Designing a nanobody against bacterial glutamyl-tRNA amidotransferase

Our target is bacterial glutamyl-tRNA amidotransferase, with this sequence: MEAGRTDLSEKEEEELRIFEPDLPMEMDDEAIRQIVRKVIRDSGAESIRDLGKVMGPVMKELTGRADGKRVQMIVREELGG

Our starting nanobody, numbered sequentially along the chain, is: QVQLQESGGGLVMTGGSLRLSCAVSGRTSSIDIVAWFRQAPGKEREFVSGMRWNGGSTYSADSVKDRFTISRDKTKNTVYLQMNSLKPEDTAVYYCAAIFDVDGLDPRDPNVYYYWGQGTQVTVSS

This is the structural model for those sequences.
Amino acid sequence: MEAGRTDLSEKEEEELRIFEPDLPMEMDDEAIRQIVRKVIRDSGAESIRDLGKVMGPVMKELTGRADGKRVQMIVREELGG
Amino acid sequence: QVQLQESGGGLVMTGGSLRLSCAVSGRTSSIDIVAWFRQAPGKEREFVSGMRWNGGSTYSADSVKDRFTISRDKTKNTVYLQMNSLKPEDTAVYYCAAIFDVDGLDPRDPNVYYYWGQGTQVTVSS
């Protein structure tokens, strides 16, 4: 019996990953959130009163790859505001 | 996203007037508040005056509210600070700052802002 049939699911998963037609102009929300969490940890930010302390470094790292109002919303969520 | 550039600073005598400008560019439609802060040598940055970008609401620190007026020219996306009856204690670097959403935050707290200009020096001499 031919063993080639057992490899089909791996190939199908690879083809699905190739499905993305264009380079994204914006990062997805989860990617932004991970950067935000890192900056919160590194800065020691504790509340929404520290918004500027978080937003500055986050916006610098994103370099315009995300809308600033959307980023602020995510930062507020992560700081409990 | 948003860029701010102050101008109009300089040397002025006690009792004189200056008009500072903050040119605002980029994604201006998302701005909620533009505010002026100032920092004197050896002091913390302190609130001066602020306004809603799209509304008529303005507010100023008690120490300046009778002498300073904030306003906006929508055709140029420029915020102004008219400073009258200047005193030596008004000597500072003046910064404009912006934030997209101030709800639940203190708009007088510099730590909540994240767009800043480079500052313009105002010096008031006796």

Every structure and every effect on binding comes from a prediction model, not a laboratory test.

We begin in the binder's CDR3 loop, with phenylalanine 100 to aspartate, aspartate 101 to serine and tyrosine 113 to glutamine. Phe100 rests on target Gly68 and Lys69, the Asp101 backbone hydrogen-bonds to target Gln72 and Arg76, and Tyr113 grazes target Gly52. Predicted binding takes a large step backward from the template, our best design so far. No reliable pose emerges, perhaps because aspartate cannot replace a nonpolar contact.

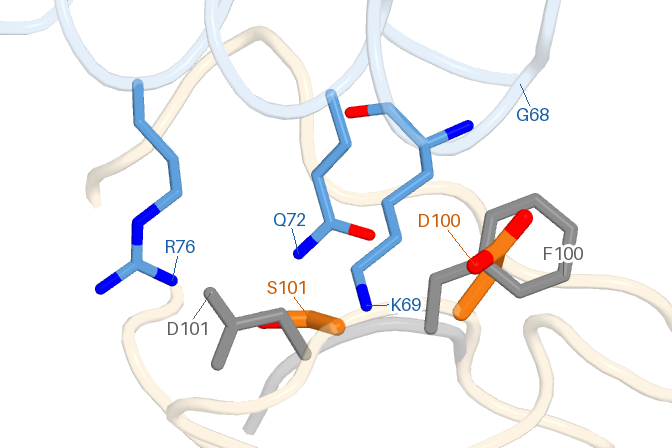
Phe100 to Asp and Asp101 to Ser, overlaid on the earlier pose near target Gly68, Lys69, Gln72 and Arg76, with old side chains gray, new ones orange and target residues blue. Only one of the repeated predictions is pictured each time, with dashes for its possible hydrogen bonds; only those that persist from model to model count as bonds in the text.

Next come aspartate 109 to histidine and tyrosine 114 to alanine. Asp109 brushes target Arg49, while Tyr114 lies against target Leu51, Gly52, Met55 and Gln72, hydrogen-bonding to that glutamine. Benchmarked against the template, the variant ranks lower for predicted binding. Its placement is uncertain, and alanine probably leaves that patch uncovered.

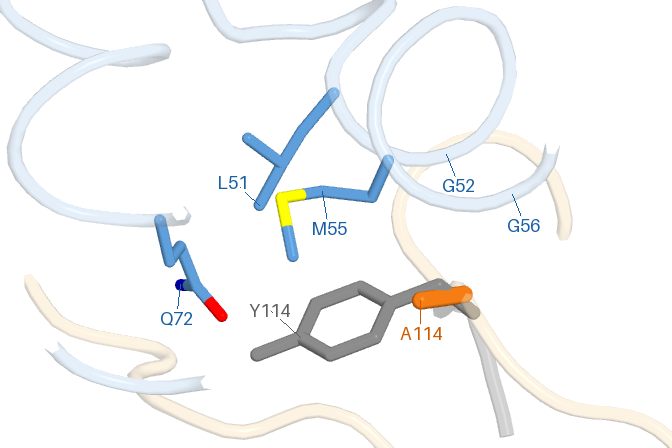
Tyr114 to Ala, with target Leu51, Gly52, Met55 and Gln72.

Now we combine isoleucine 99 to glutamate, aspartate 109 to glutamine and tyrosine 114 to isoleucine. Ile99 lightly touches target Leu51 and Gln72, next to Tyr114's patch. We are left with a much poorer predicted binder, without a dependable pose. Isoleucine lacks tyrosine's ring and hydroxyl, and glutamate may sit badly beside a leucine.

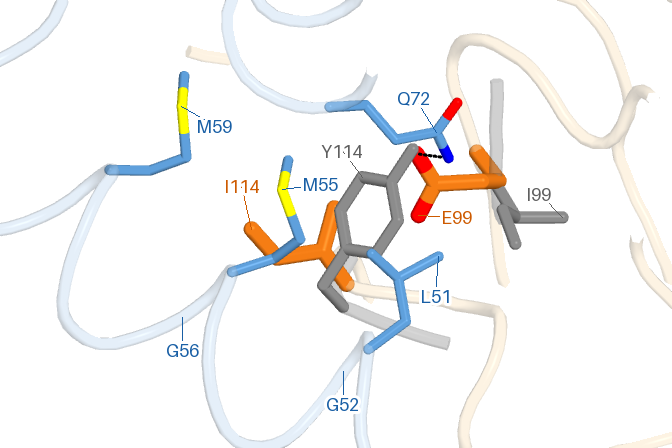
Tyr114 to Ile and Ile99 to Glu, with target Leu51, Met55 and Gln72.

Step four brings leucine 105 to threonine, aspartate 109 to glutamate and asparagine 111 to histidine. Leu105 leans on target Ile48, and Asn111 shares a backbone-to-backbone hydrogen bond with target Gly52. The computed effect on binding is a large reduction. The model cannot settle on a complex, and any of the substitutions could be responsible.

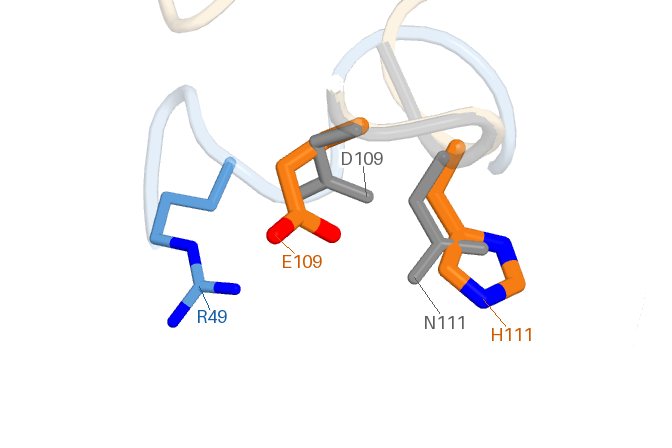
Asn111 to His and Asp109 to Glu, overlaid on the earlier pose near target Arg49.

We revisit the contacts with target Ile48 and Gly52 through leucine 105 to serine and asparagine 111 to histidine. There is reason to expect much weaker binding, again with no trustworthy pose. Both steps make position 105 smaller and more polar and position 111 bulkier, so lost packing or crowding could explain them.

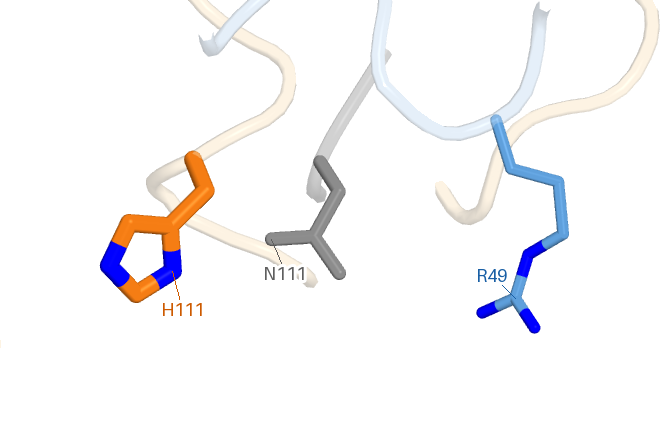
Asn111 to His, with target Arg49.

Then we try phenylalanine 100 to leucine, aspartate 103 to glutamate and asparagine 111 to glycine. Phe100 covers target Gly68 and Lys69, while 103 and 111 hydrogen-bond through their backbones to target Arg76 and Gly52, respectively. In predicted binding, this is a large improvement, and it becomes the template. All these contacts persist, so they do not explain the gain. Glycine may let the loop settle more comfortably, but we cannot separate its contribution.

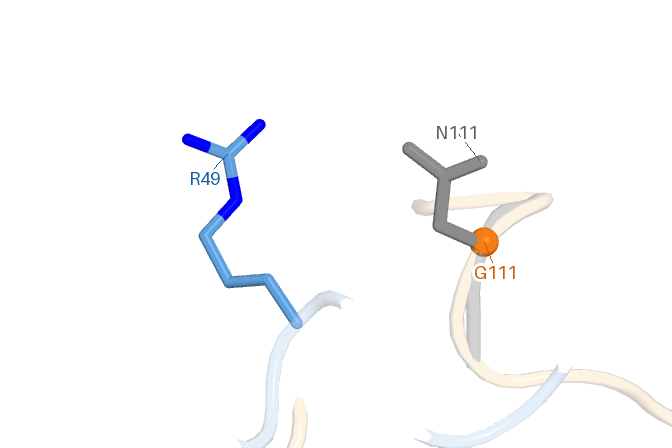
Asn111 to Gly near target Arg49, with the old binder overlaid on the new pose.

Step seven pairs leucine 105 to isoleucine, at the contact with target Ile48, with tyrosine 115 to phenylalanine, where the ring skims target Met59. The variant ranks above the template for predicted binding, and we carry both forward. Both contacts remain, and binder Val112 now packs against target Arg49. These substitutions preserve nonpolar bulk and may subtly reseat the loop.

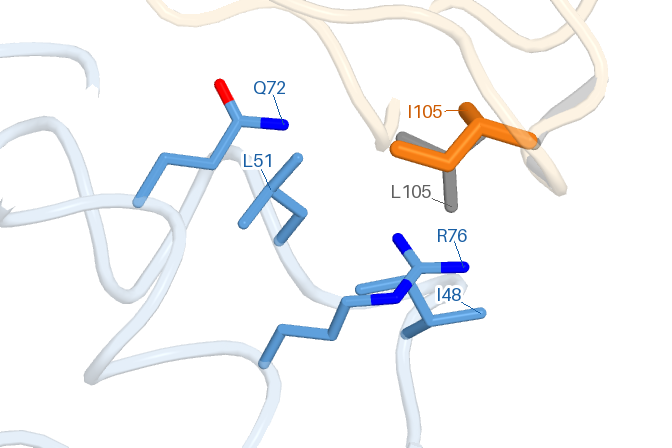
Leu105 to Ile near target Ile48 and Leu51, with the old binder overlaid on the new pose.

We turn to aspartate 101 to arginine and glycine 104 to phenylalanine. The Asp101 backbone bonds to target Gln72, and Gly104 has no lasting contact. The pair is predicted to make a far poorer binder, which the model cannot place confidently. Arginine may be repelled by target Lys69, or phenylalanine may distort the loop.

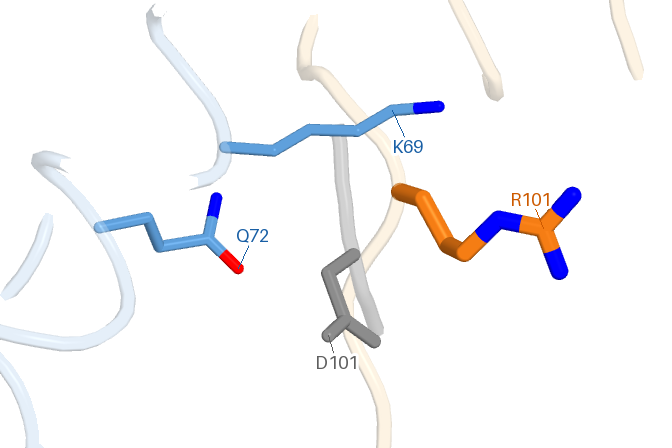
Asp101 to Arg, with target Lys69 and Gln72.

Now take aspartate 32 to serine, in CDR1 and without a steady contact, together with aspartate 101 to serine at the bond to target Gln72. The modelled effect on binding is a reduction. Serine keeps that backbone bond and Glu103 gains a salt bridge to target Arg76, but Val112 loses its packing on target Arg49, and Tyr114 on target Leu51. The aspartates may help position the loops.

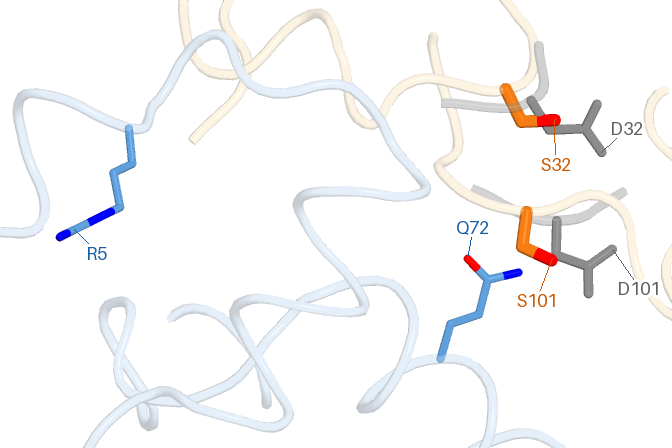
Asp101 to Ser and Asp32 to Ser, with target Arg5 and Gln72.

Step ten combines glycine 26 to isoleucine, aspartate 101 to threonine and tyrosine 114 to tryptophan. Gly26 has no regular partner, while the other two both bond to target Gln72. We should expect much weaker binding. No convincing pose appears; tryptophan is aromatic, but may be too large for tyrosine's place.

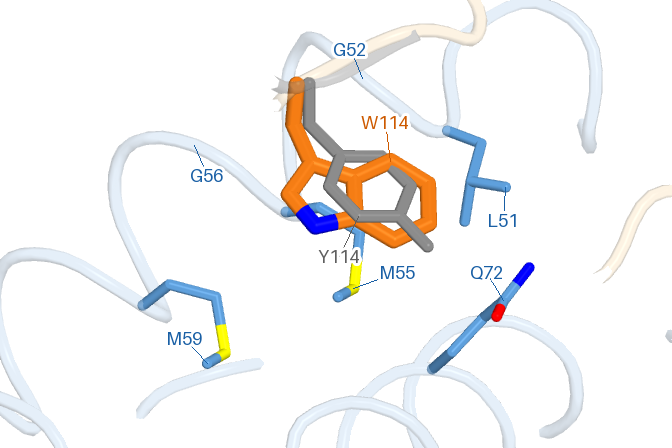
Tyr114 to Trp, with target Leu51, Gly52, Met55 and Gln72.

Next are serine 30 to threonine, where the binder just reaches target Lys69, and tyrosine 114 to histidine, on the patch around target Met55. In predicted binding, this falls far behind the template, and the pose is unresolved. The smaller, more polar ring seems the likelier cause, though it is not tested alone.

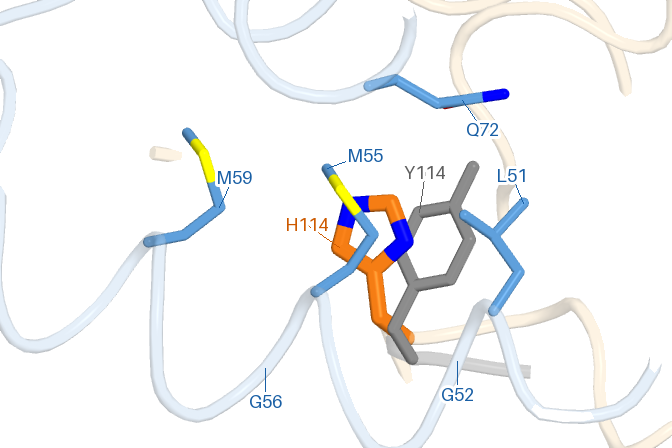
Tyr114 to His, with target Leu51, Gly52, Met55 and Gln72.

We then change glycine 111 to asparagine and valine 112 to methionine. Gly111 bonds to target Gly52, and Val112 nestles against target Arg49 and Leu51. The variant ranks below the template for computed binding. The backbone bond survives, but Met112 packs only on Arg49, while binder Ile105 picks up Leu51. Compact residues may suit this turn better.

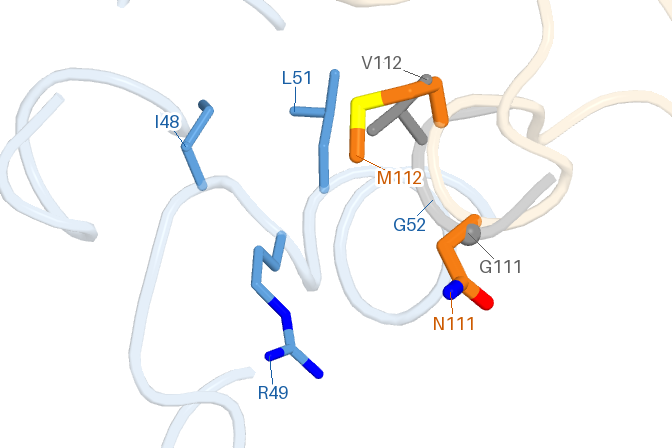
Val112 to Met and Gly111 to Asn, with target Ile48, Arg49, Leu51 and Gly52.

Step thirteen is glycine 111 to serine and tyrosine 113 to aspartate, both beside target Gly52. The prediction is a much poorer binder, lacking a credible pose. Since even asparagine at 111 allows a pose, I suspect the loss of Tyr113 more.

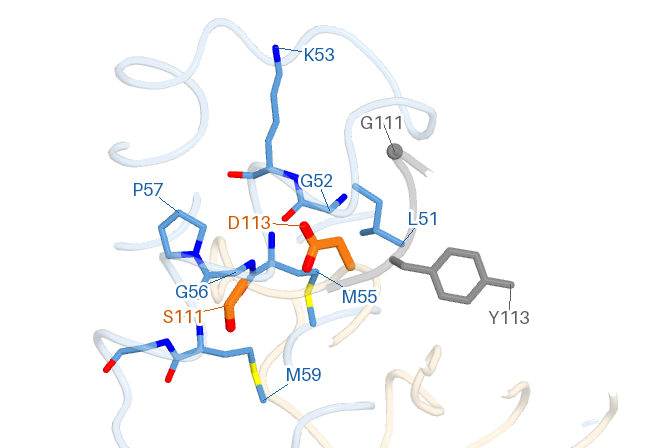
Gly111 to Ser and Tyr113 to Asp, overlaid on the earlier pose near target Gly52, Lys53 and Met55.

In CDR1 and CDR2, we try glycine 26 to proline, arginine 27 to lysine and arginine 52 to asparagine. None steadily touches the target in the template. The predicted effect on binding is roughly neutral, so the template stays. The new residues also make no lasting contact, which probably explains the tolerance. Elsewhere, Ile105 gains packing on target Leu51 and Tyr114 loses it on target Gly52.

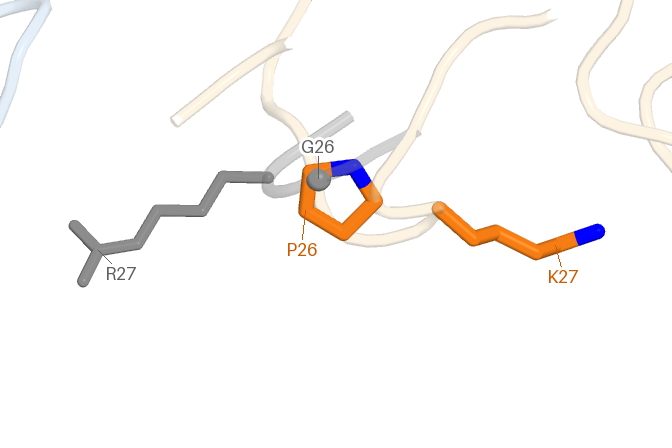
Arg27 to Lys and Gly26 to Pro, with the old binder overlaid on the new pose and no target residue close enough to draw.

Now consider serine 30 to glutamate, isoleucine 99 to aspartate and glutamate 103 to glutamine. Ser30 brushes target Lys69, Ile99 grazes target Leu51 and Gln72, and the Glu103 backbone bonds to target Arg76. There is reason to expect far weaker binding, with no secure placement. As in step three, an acid at 99 may disrupt nonpolar packing.

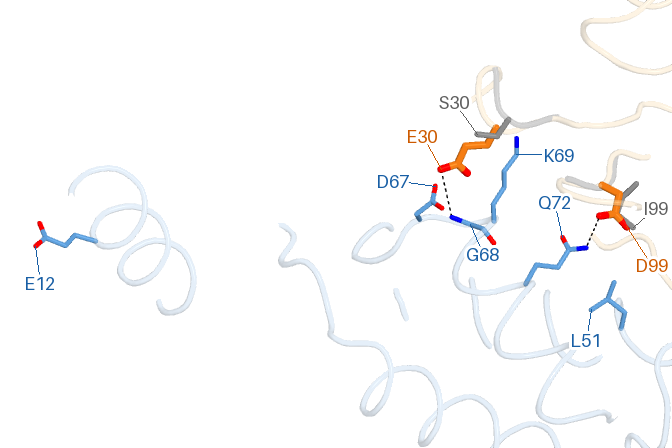
Ser30 to Glu and Ile99 to Asp, with target Leu51, Asp67, Lys69 and Gln72.

Step sixteen joins arginine 27 to isoleucine, at a position without steady contact, and tyrosine 114 to glutamate, on the patch around target Met55. Predicted binding takes a large step backward, and the model finds no clear pose. Glutamate would put a charge against a largely nonpolar surface.

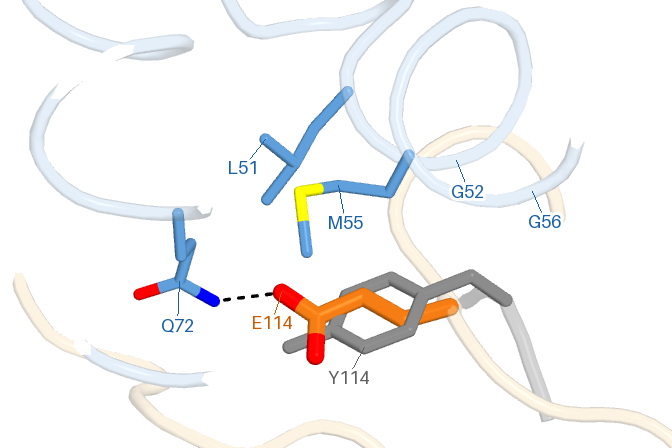
Tyr114 to Glu, with target Leu51, Gly52, Met55 and Gln72.

Our best design is therefore the template from step seven, carrying Leu100, Glu103, Ile105, Gly111 and Phe115. Its predicted binding is far better than the starting design's, with moderate confidence in the interface.

Its sequence is: QVQLQESGGGLVMTGGSLRLSCAVSGRTSSIDIVAWFRQAPGKEREFVSGMRWNGGSTYSADSVKDRFTISRDKTKNTVYLQMNSLKPEDTAVYYCAAILDVEGIDPRDPGVYYFWGQGTQVTVSS

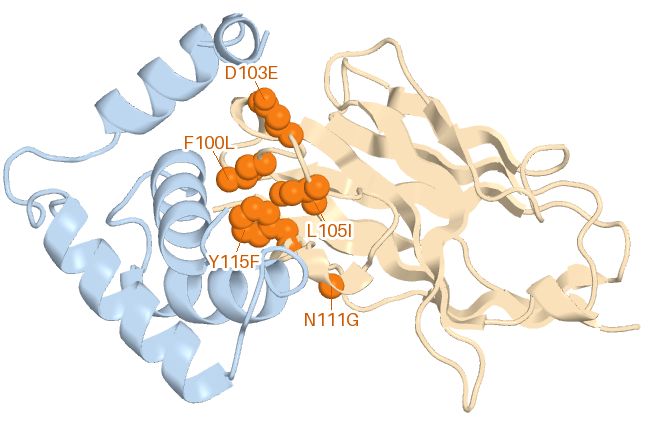
The final complex, with the target pale blue, the binder pale orange and side chains that differ from the start as orange spheres.

So what does this target want? The predictions favor a binder that grips through CDR3, with Tyr114 covering target Leu51, Gly52 and Met55 and hydrogen-bonding to target Gln72. Around it, they favor nonpolar side chains: Leu100 on target Gly68 and Lys69, Ile105 on target Ile48, and compact Val112 on target Arg49 and Leu51. Asp101, Glu103 and Gly111 supply backbone bonds to target Gln72, Arg76 and Gly52, respectively, and Asp109 forms a salt bridge with target Arg49.

Remembering that substitutions always came in groups, the predictions argue against replacing Tyr114, Tyr113 or Asp101, putting acids at 99 or 100, making 105 small and polar, or adding bulk at 111.